# Editing a nanobody against a streptococcal CI-like repressor

The nanobody covers a mostly helical surface of a phage-associated CI-like repressor from Streptococcus, where leucines and a tyrosine lie among acidic and basic side chains. Nothing here was measured: all structures and outcomes are computed predictions.

Target sequence, possibly a single domain: MPIENKDIFSKNLKYYMDKKGVDRNQLCSDLDLKYTTVRDWIKGITYPRIGKIELLANYFGINKSDLIEEKSTIPSATPKTVSNDVLRLDRDLPQKLDTVRKYASR

Starting nanobody: QVQLVESGGGLVQAGGSLRLSCAASGSIDSGNMWGWYRQAPGKQRELVAAINSRGKAYYADSVKGRFTLSRDNAKNTVYLQMNSLKPEDTAVYYCNVDREDEYWGQGTQVTVSS

Backbone model:
């Protein structure tokens, strides 16, 4: 696995631990993991075996892809503007609104 | 050195039941998570069920309510009771223990005919 995958997994793991409200000790207790194993995952030093990825995905109620794929470019995130834009059905319209302003000011 | 030995696979008609067993040969720490994974032809290996040292079991959504995982720490054995089997449960089932060292069984074939 590329080194980048360790960093992506670390970021995603921390995100889902925070979202579920579990710390390292709780994760270790629930899944019988060594504290040092989880520490090294969180630090981006190591990458889990596929069986652990499956187990973690089940534990968090998510898909494997949610742990192993980069999130910063945003599956739902288009959604800062998409949340507003989706509600308005104008997510294409910010540029169109600019265009309309130009036309309106003619 | 540990070997995991699966048993109990076979051919069964849809709606039927099978019980899989996985026993560790050799000394294994009772603090390990045990799991069952499966792989059908052309598909990725997926988690079926896992059970921690305190007896809490976790299940894939596709098997919840139909499969029950239990463990006998004194025998270093886990059991997967599979009820209401469906053709989509057809796969090779692998037993796994992974804490410090990773151990996998060789797999046992489960075939569910319609």
């Amino acid at each position: 696995m590329p080194i980048e995958n360790k960093d992506i997994f670390s970021k995603n793991l921390k995100y889902y631990m925070d979202k579920k409200g579990v710390d390292r000790n709780q994760l270790c207790s629930d899944l019988d993991l060594k504290y040092t194993t989880v520490r090294d995952w969180i630090k981006g030093i190591t990458y889990p075996r596929i069986g652990k990825i499956e187990l973690l995905a089940n534990y968090f109620g998510i898909n494997k892809s949610d742990l192993i794929e980069e999130k910063s470019t945003i599956p739902s995130a288009t959604p800062k503007t998409v949340s507003n834009d989706v509600l308005r059905l104008d997510r294409d319209l910010p540029q169109k609104l600019d265009t309309v302003r130009k036309y309106a000011s003619r | 050195q540990v070997q995991l030995v699966e048993s109990g696979g076979g051919l069964v008609q849809a709606g039927g039941s099978l019980r899989l067993s996985c026993a560790a040969s050799g000394s294994i720490d009772s603090g390990n998570m045990w799991g069952w994974y499966r792989q059908a032809p052309g598909k990725q290996r997926e988690l079926v069920a896992a059970i921690n040292s305190r007896g809490k079991a976790y299940y894939a959504d596709s098997v919840k309510g139909r499969f029950t995982l239990s463990r006998d720490n004194a025998k270093n054995t886990v059991y997967l009771q599979m009820n209401s089997l469906k053709p989509e449960d057809t796969a090779v089932y692998y037993c796994n223990v992974d804490r410090e060292d990773e151990y996998w069984g060789q797999g046992t074939q489960v075939t569910v005919s319609s």

Numbering runs sequentially along each chain and follows no antibody scheme. Each variant is built from, and compared with, the incumbent, the best design so far.

## 1. N32Y/E102D

Binder N32, in CDR1, only grazes target D32, while E102, in CDR3, lies against target R49 and forms a salt bridge with it. The predicted binding verdict on N32Y/E102D: greatly worsened.

The variant has no reliable pose, so its contacts cannot be read. An aromatic ring may crowd the edge of the interface, or aspartate may fall short of the arginine. Neither edit is kept.

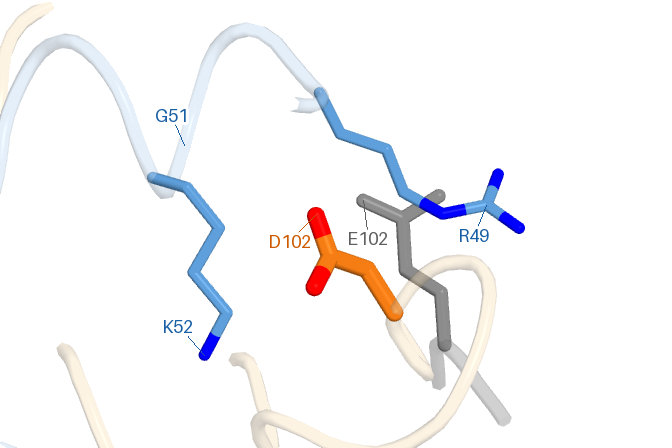
E102D laid onto the earlier pose near target R49, G51 and K52, with the old side chain gray, the new one orange and target residues blue. Only one of the repeated predictions is pictured each time, with dashes for its possible hydrogen bonds; the text goes by what most predictions agree on, which may be fewer bonds.

## 2. Y58D/D98N

In CDR2, binder Y58 hydrogen-bonds to the backbone of target D30 and rests on target L31 and Y59. In CDR3, D98 pairs with target R49 and contacts K52, including through a backbone hydrogen bond. Y58D/D98N is likely a major setback for predicted binding.

No dependable pose emerges. Trading a ring for a charge beside a leucine is a plausible cause, though the two edits cannot be separated. Both are dropped.

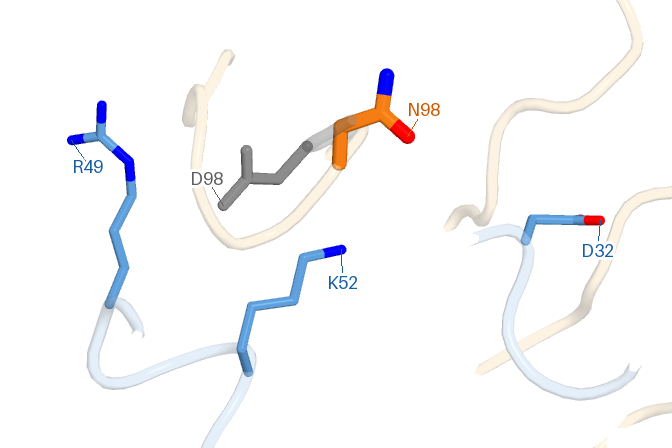
D98N laid onto the earlier pose near target D32, R49 and K52.

## 3. D98G/E100D

Both edits fall in CDR3, where D98 contacts target R49 and K52, and E100 forms a salt bridge with target K34. Taken together, D98G/E100D appears to favor binding in the prediction and becomes the incumbent.

G98 gives up the salt bridge but keeps the backbone bond to target K52. D100 holds target K34 and adds a hydrogen bond to T37. Binder R99 gains contacts with target D32 and K52, and E102 bonds to the target's G51 backbone. A flexible glycine and a shorter acid may together let the loop settle closer.

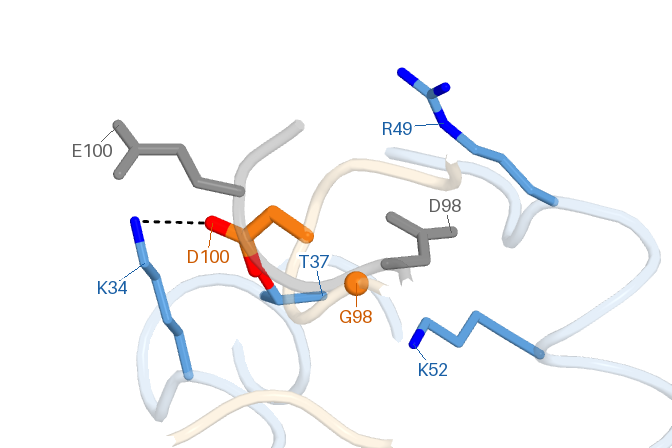
E100D and D98G with target K34, T37, R49 and K52.

## 4. N32H/A50F

Binder N32 brushes target D32, and A50, in CDR2, hardly reaches target L55. With N32H/A50F, the nanobody is predicted to bind far more loosely than the incumbent.

Its placement becomes uncertain. A light contact need not mean spare room, and either ring could be too bulky. The pair is discarded.

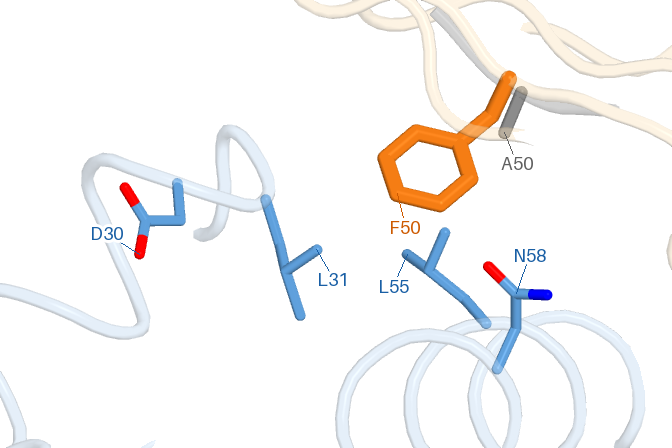
A50F with target D30, L31, L55 and N58.

## 5. R99G/D100Y

Binder R99, in CDR3, lies along target D32, L33 and K34 and makes a backbone hydrogen bond to K52. Its neighbor D100 engages target K34 and T37. For R99G/D100Y, the computed verdict is much weaker binding.

G99 retains only the backbone bond, and Y100 touches target K34 without a salt bridge or the bond to T37. Binder E102 loses its bond to target K52, and framework W104 leaves target G51. Stripping both side chains of their usual contacts probably loosens the whole loop. The incumbent stays.

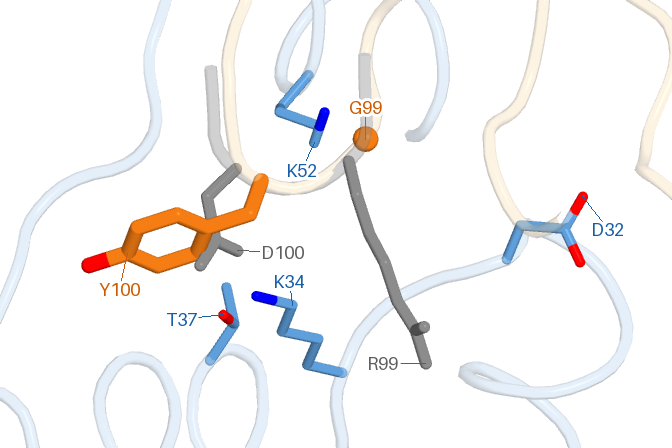
D100Y and R99G near target D32, K34, T37 and K52, with the old binder laid onto the new pose.

## 6. N52G/E102F

Binder N52, in CDR2, hydrogen-bonds to the backbone of target D30. E102 rests on target R49 and bonds to the backbone at G51 and K52. N52G/E102F is likely a step back in modelled affinity.

The nanobody adopts a different pose, with G52 skimming target D32 and F102 lying on target G51. Neither new side chain can hydrogen-bond, which may explain the shift. Both edits are set aside.

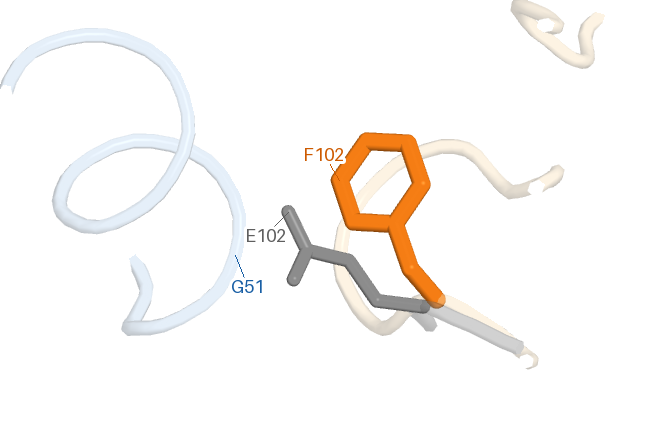
E102F near target G51, with the old binder laid onto the new pose.

## 7. G31S/E102D

Binder G31, in CDR1, makes glancing contact with target D32, and E102 touches target R49, G51 and K52. As a pair, G31S/E102D appears binding-neutral in the prediction, so the incumbent is retained.

S31 remains peripheral. D102 still rests on target R49 but loses the hydrogen bonds to the target backbone, suggesting that these are dispensable here. This also casts suspicion on N32Y in variant 1, although the CDR3 loop has changed since then.

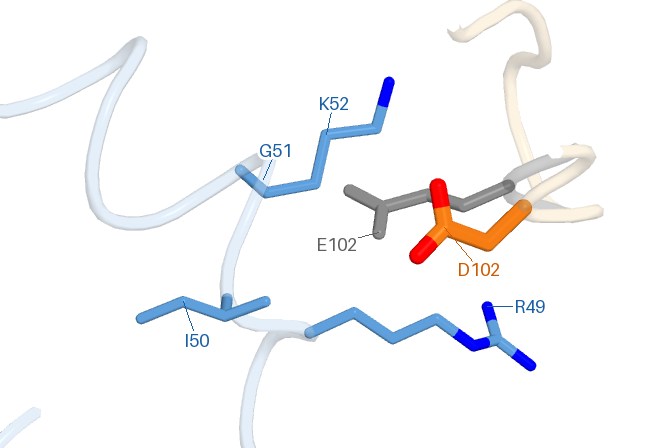
E102D with target R49, I50, G51 and K52.

## 8. S53P/R99K

Binder S53, in CDR2, hydrogen-bonds to target D32 through both backbone and side chain, while R99 spans target D32 to K34. The S53P/R99K variant is expected to be a much looser binder than the incumbent.

No trustworthy pose is found. Proline lacks serine's hydroxyl and backbone NH, and lysine keeps arginine's charge without its broad, flat tip. Either could matter, and neither is adopted.

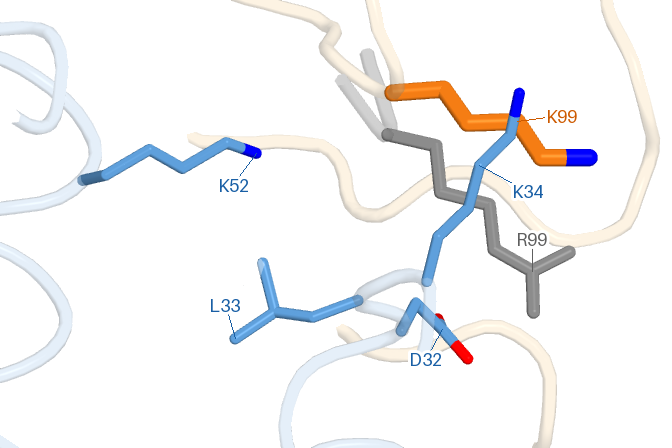
R99K laid onto the earlier pose near target D32, L33, K34 and K52.

## 9. Y58H/D100Y

Binder Y58 contacts target D30, L31 and Y59, and D100 holds target K34 and T37. The verdict on Y58H/D100Y is a steep fall in predicted binding.

The complex has no well-defined arrangement. Histidine is shorter and more polar than tyrosine, and Y100 offers the target lysine no negative charge, so two anchors may weaken at once. The incumbent stands.

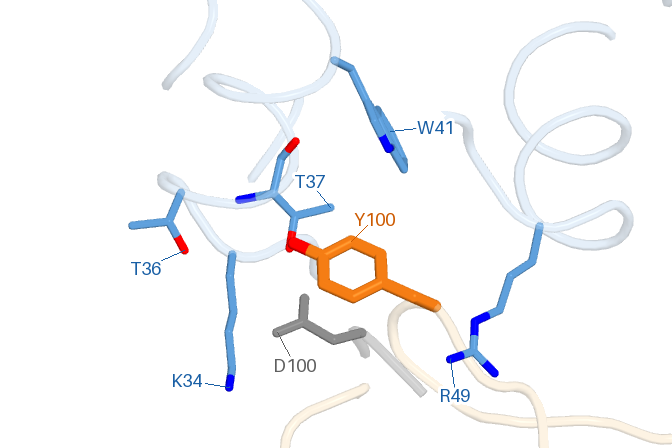
D100Y laid onto the earlier pose near target K34, T36, T37, W41 and R49.

## 10. G98L/D100E

Binder G98 makes a backbone hydrogen bond to target K52, and D100 bridges to target K34 while bonding to T37. G98L/D100E is likely a setback for computed affinity and is not kept.

L98 rests on target G51 without the K52 bond. E100 keeps the salt bridge but swaps target T37 for a backbone bond to R49. Although binder E102 gains a salt bridge with target K52, R99 slips off target D32 and K34, and W104 off G51. The larger side chains seem to displace the loop.

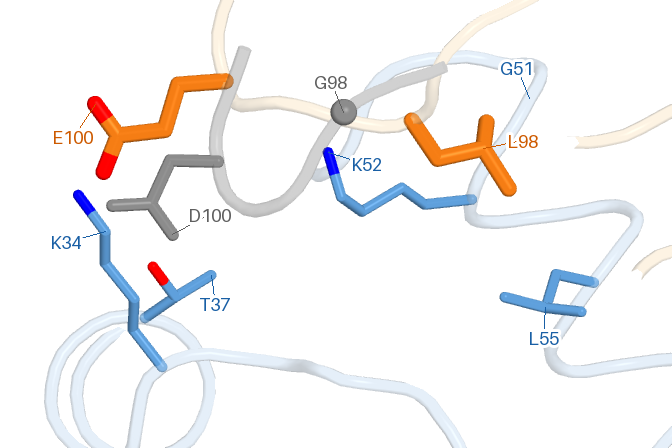
D100E and G98L with target K34, T37, G51, K52 and L55.

## 11. R99G/E102D

Binder R99 covers target D32 to K34 and bonds to K52, while E102 meets target R49, G51 and K52. In combination, R99G/E102D appears to disfavor modelled binding and is rejected.

G99 scarcely touches target K52, D102 forms a salt bridge with that lysine, and binder D100 loses target T37. Since E102D was tolerated in variant 7, the missing arginine is the likelier cause.

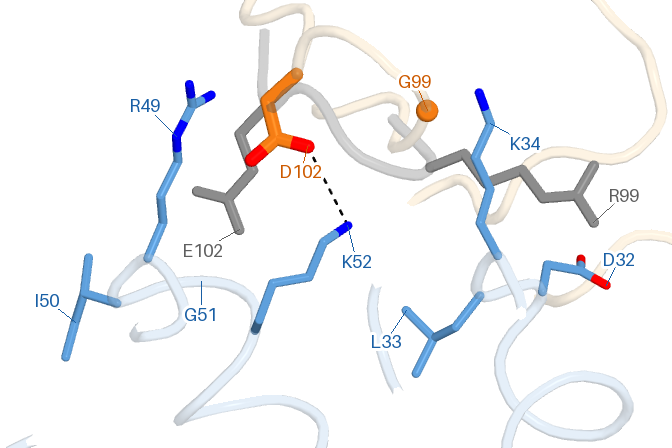
E102D and R99G with target D32, L33, K34, R49, G51 and K52.

## 12. G31N/D101E

Binder G31 grazes target D32, and D101, in CDR3, just reaches target R49. G31N/D101E yields a nanobody predicted to bind more tightly than the incumbent, which it replaces.

N31 still only brushes target D32, and E101 now lightly touches target K52. These faint contacts do not explain the gain, and neither edit can be credited alone.

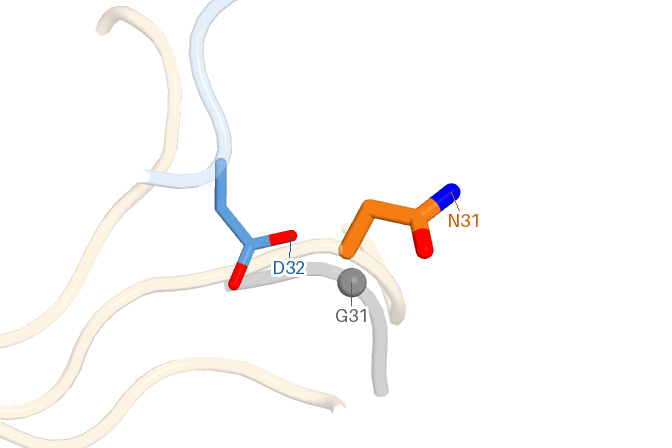
G31N beside target D32.

## 13. R99D

Binder R99 lies across target D32, L33 and K34, with its backbone bonded to K52. The predicted verdict on R99D: binding is sharply worsened.

D99 contacts and hydrogen-bonds to target K34 and T37, abandoning D32, L33 and K52. This single edit shows that arginine is strongly preferred to aspartate here, probably because a long, positive side chain suits the stretch beside acidic target D32. R99 stays.

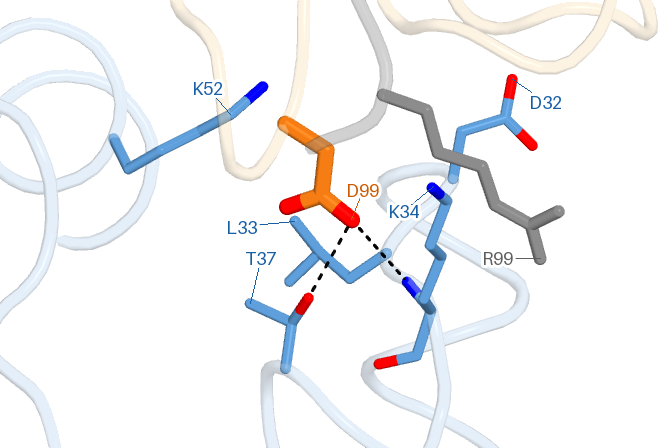
R99D with target D32, L33, K34, T37 and K52.

## 14. W34M

Binder W34, in CDR1, has no lasting contact with the target. W34M is likely an improvement in predicted binding and joins the incumbent.

M34 makes no steady contact either, but neighboring binder M33 now also rests on target D32. The benefit seems indirect: a smaller, more flexible side chain may allow CDR1 to adjust.

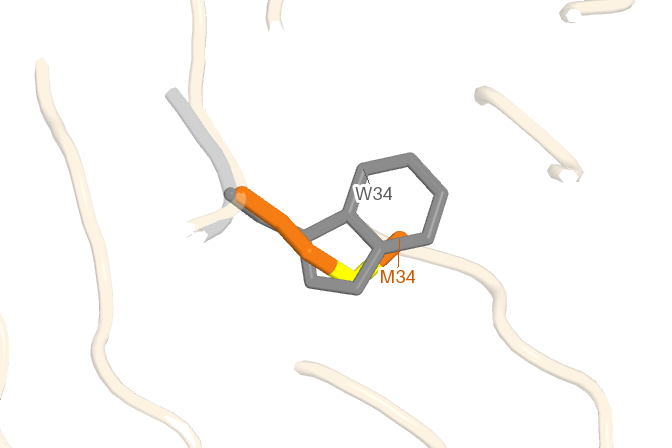
W34M, with no target residue close enough to be drawn.

## 15. Y59W/D100Y

Binder Y59, in CDR2, makes a backbone hydrogen bond to target N58. D100 rests on and hydrogen-bonds to target K34 and T37, and keeps its salt bridge. Jointly, Y59W/D100Y appears to disfavor predicted binding strongly.

No convincing pose results, and the edits are dropped. Every variant carrying D100Y has fared badly, which points to the lost acid, but each has a second edit that could contribute.

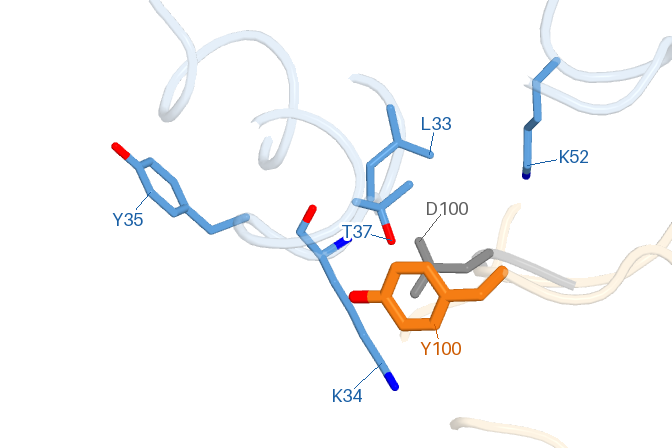
D100Y laid onto the earlier pose near target L33, K34, Y35, T37 and K52.

## 16. Y58E

Binder Y58 sits on target L31 and Y59 and bonds to the D30 backbone. With Y58E, the nanobody is expected to bind far less tightly than the incumbent, so tyrosine remains.

This edit alone leaves no reliable pose. Together with the aspartate and histidine variants, it suggests that this partly hydrophobic site needs tyrosine's large ring and the reach of its hydroxyl.

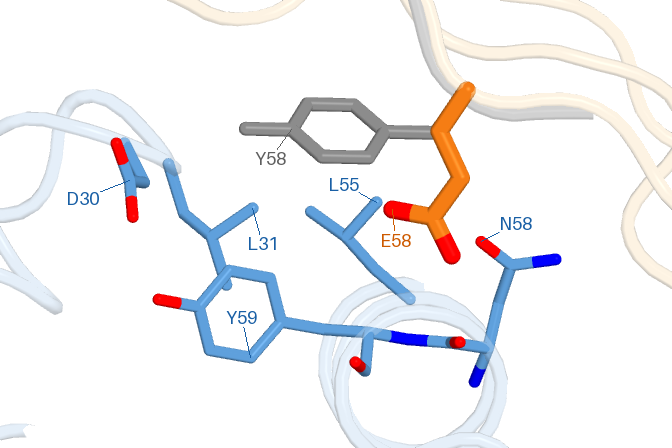
Y58E laid onto the earlier pose near target D30, L31, L55, N58 and Y59.

## The resulting design

The best design is variant 14, carrying G31N/W34M/D98G/E100D/D101E. It is predicted to bind far better than the starting nanobody, with a confidently modelled interface.

Final sequence: QVQLVESGGGLVQAGGSLRLSCAASGSIDSNNMMGWYRQAPGKQRELVAAINSRGKAYYADSVKGRFTLSRDNAKNTVYLQMNSLKPEDTAVYYCNVGRDEEYWGQGTQVTVSS

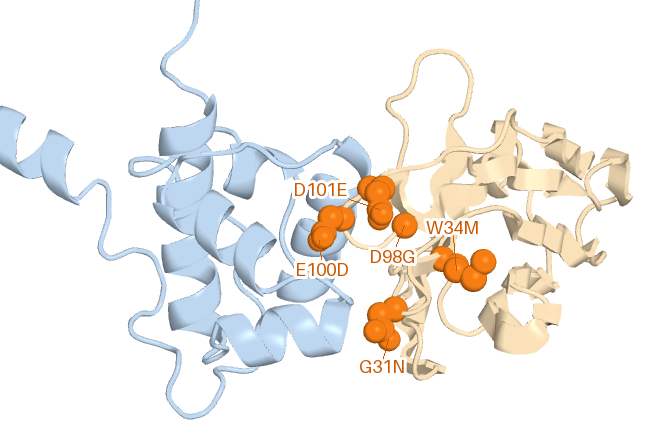
The whole final complex, with the target pale blue, the binder pale orange and side chains that differ from the start as orange spheres.

## What this target wants from a binder

The predictions favor tyrosine at binder position 58, against target L31 and Y59, and arginine at 99, along target D32 to K34. Single edits support both. Paired edits point to glycine at 98 with a short acid at 100 that reaches target K34 and T37, and to small hydrogen-bonding residues at 52 and 53 facing target D30 and D32.

Binder M33 and L47 cover target L55, while Y37, Q44 and R54 add polar contacts, though none of these is varied. Position 102 can accept either acid. Methionine is favored over tryptophan at 34, and N31 with E101 helps for unclear reasons.

The predictions argue against acids at binder positions 58 and 99. Less certainly, because these changes come in pairs, they disfavor rings at 32, 50, 100 and 102, leucine at 98, glycine at 52 or 99, and proline at 53.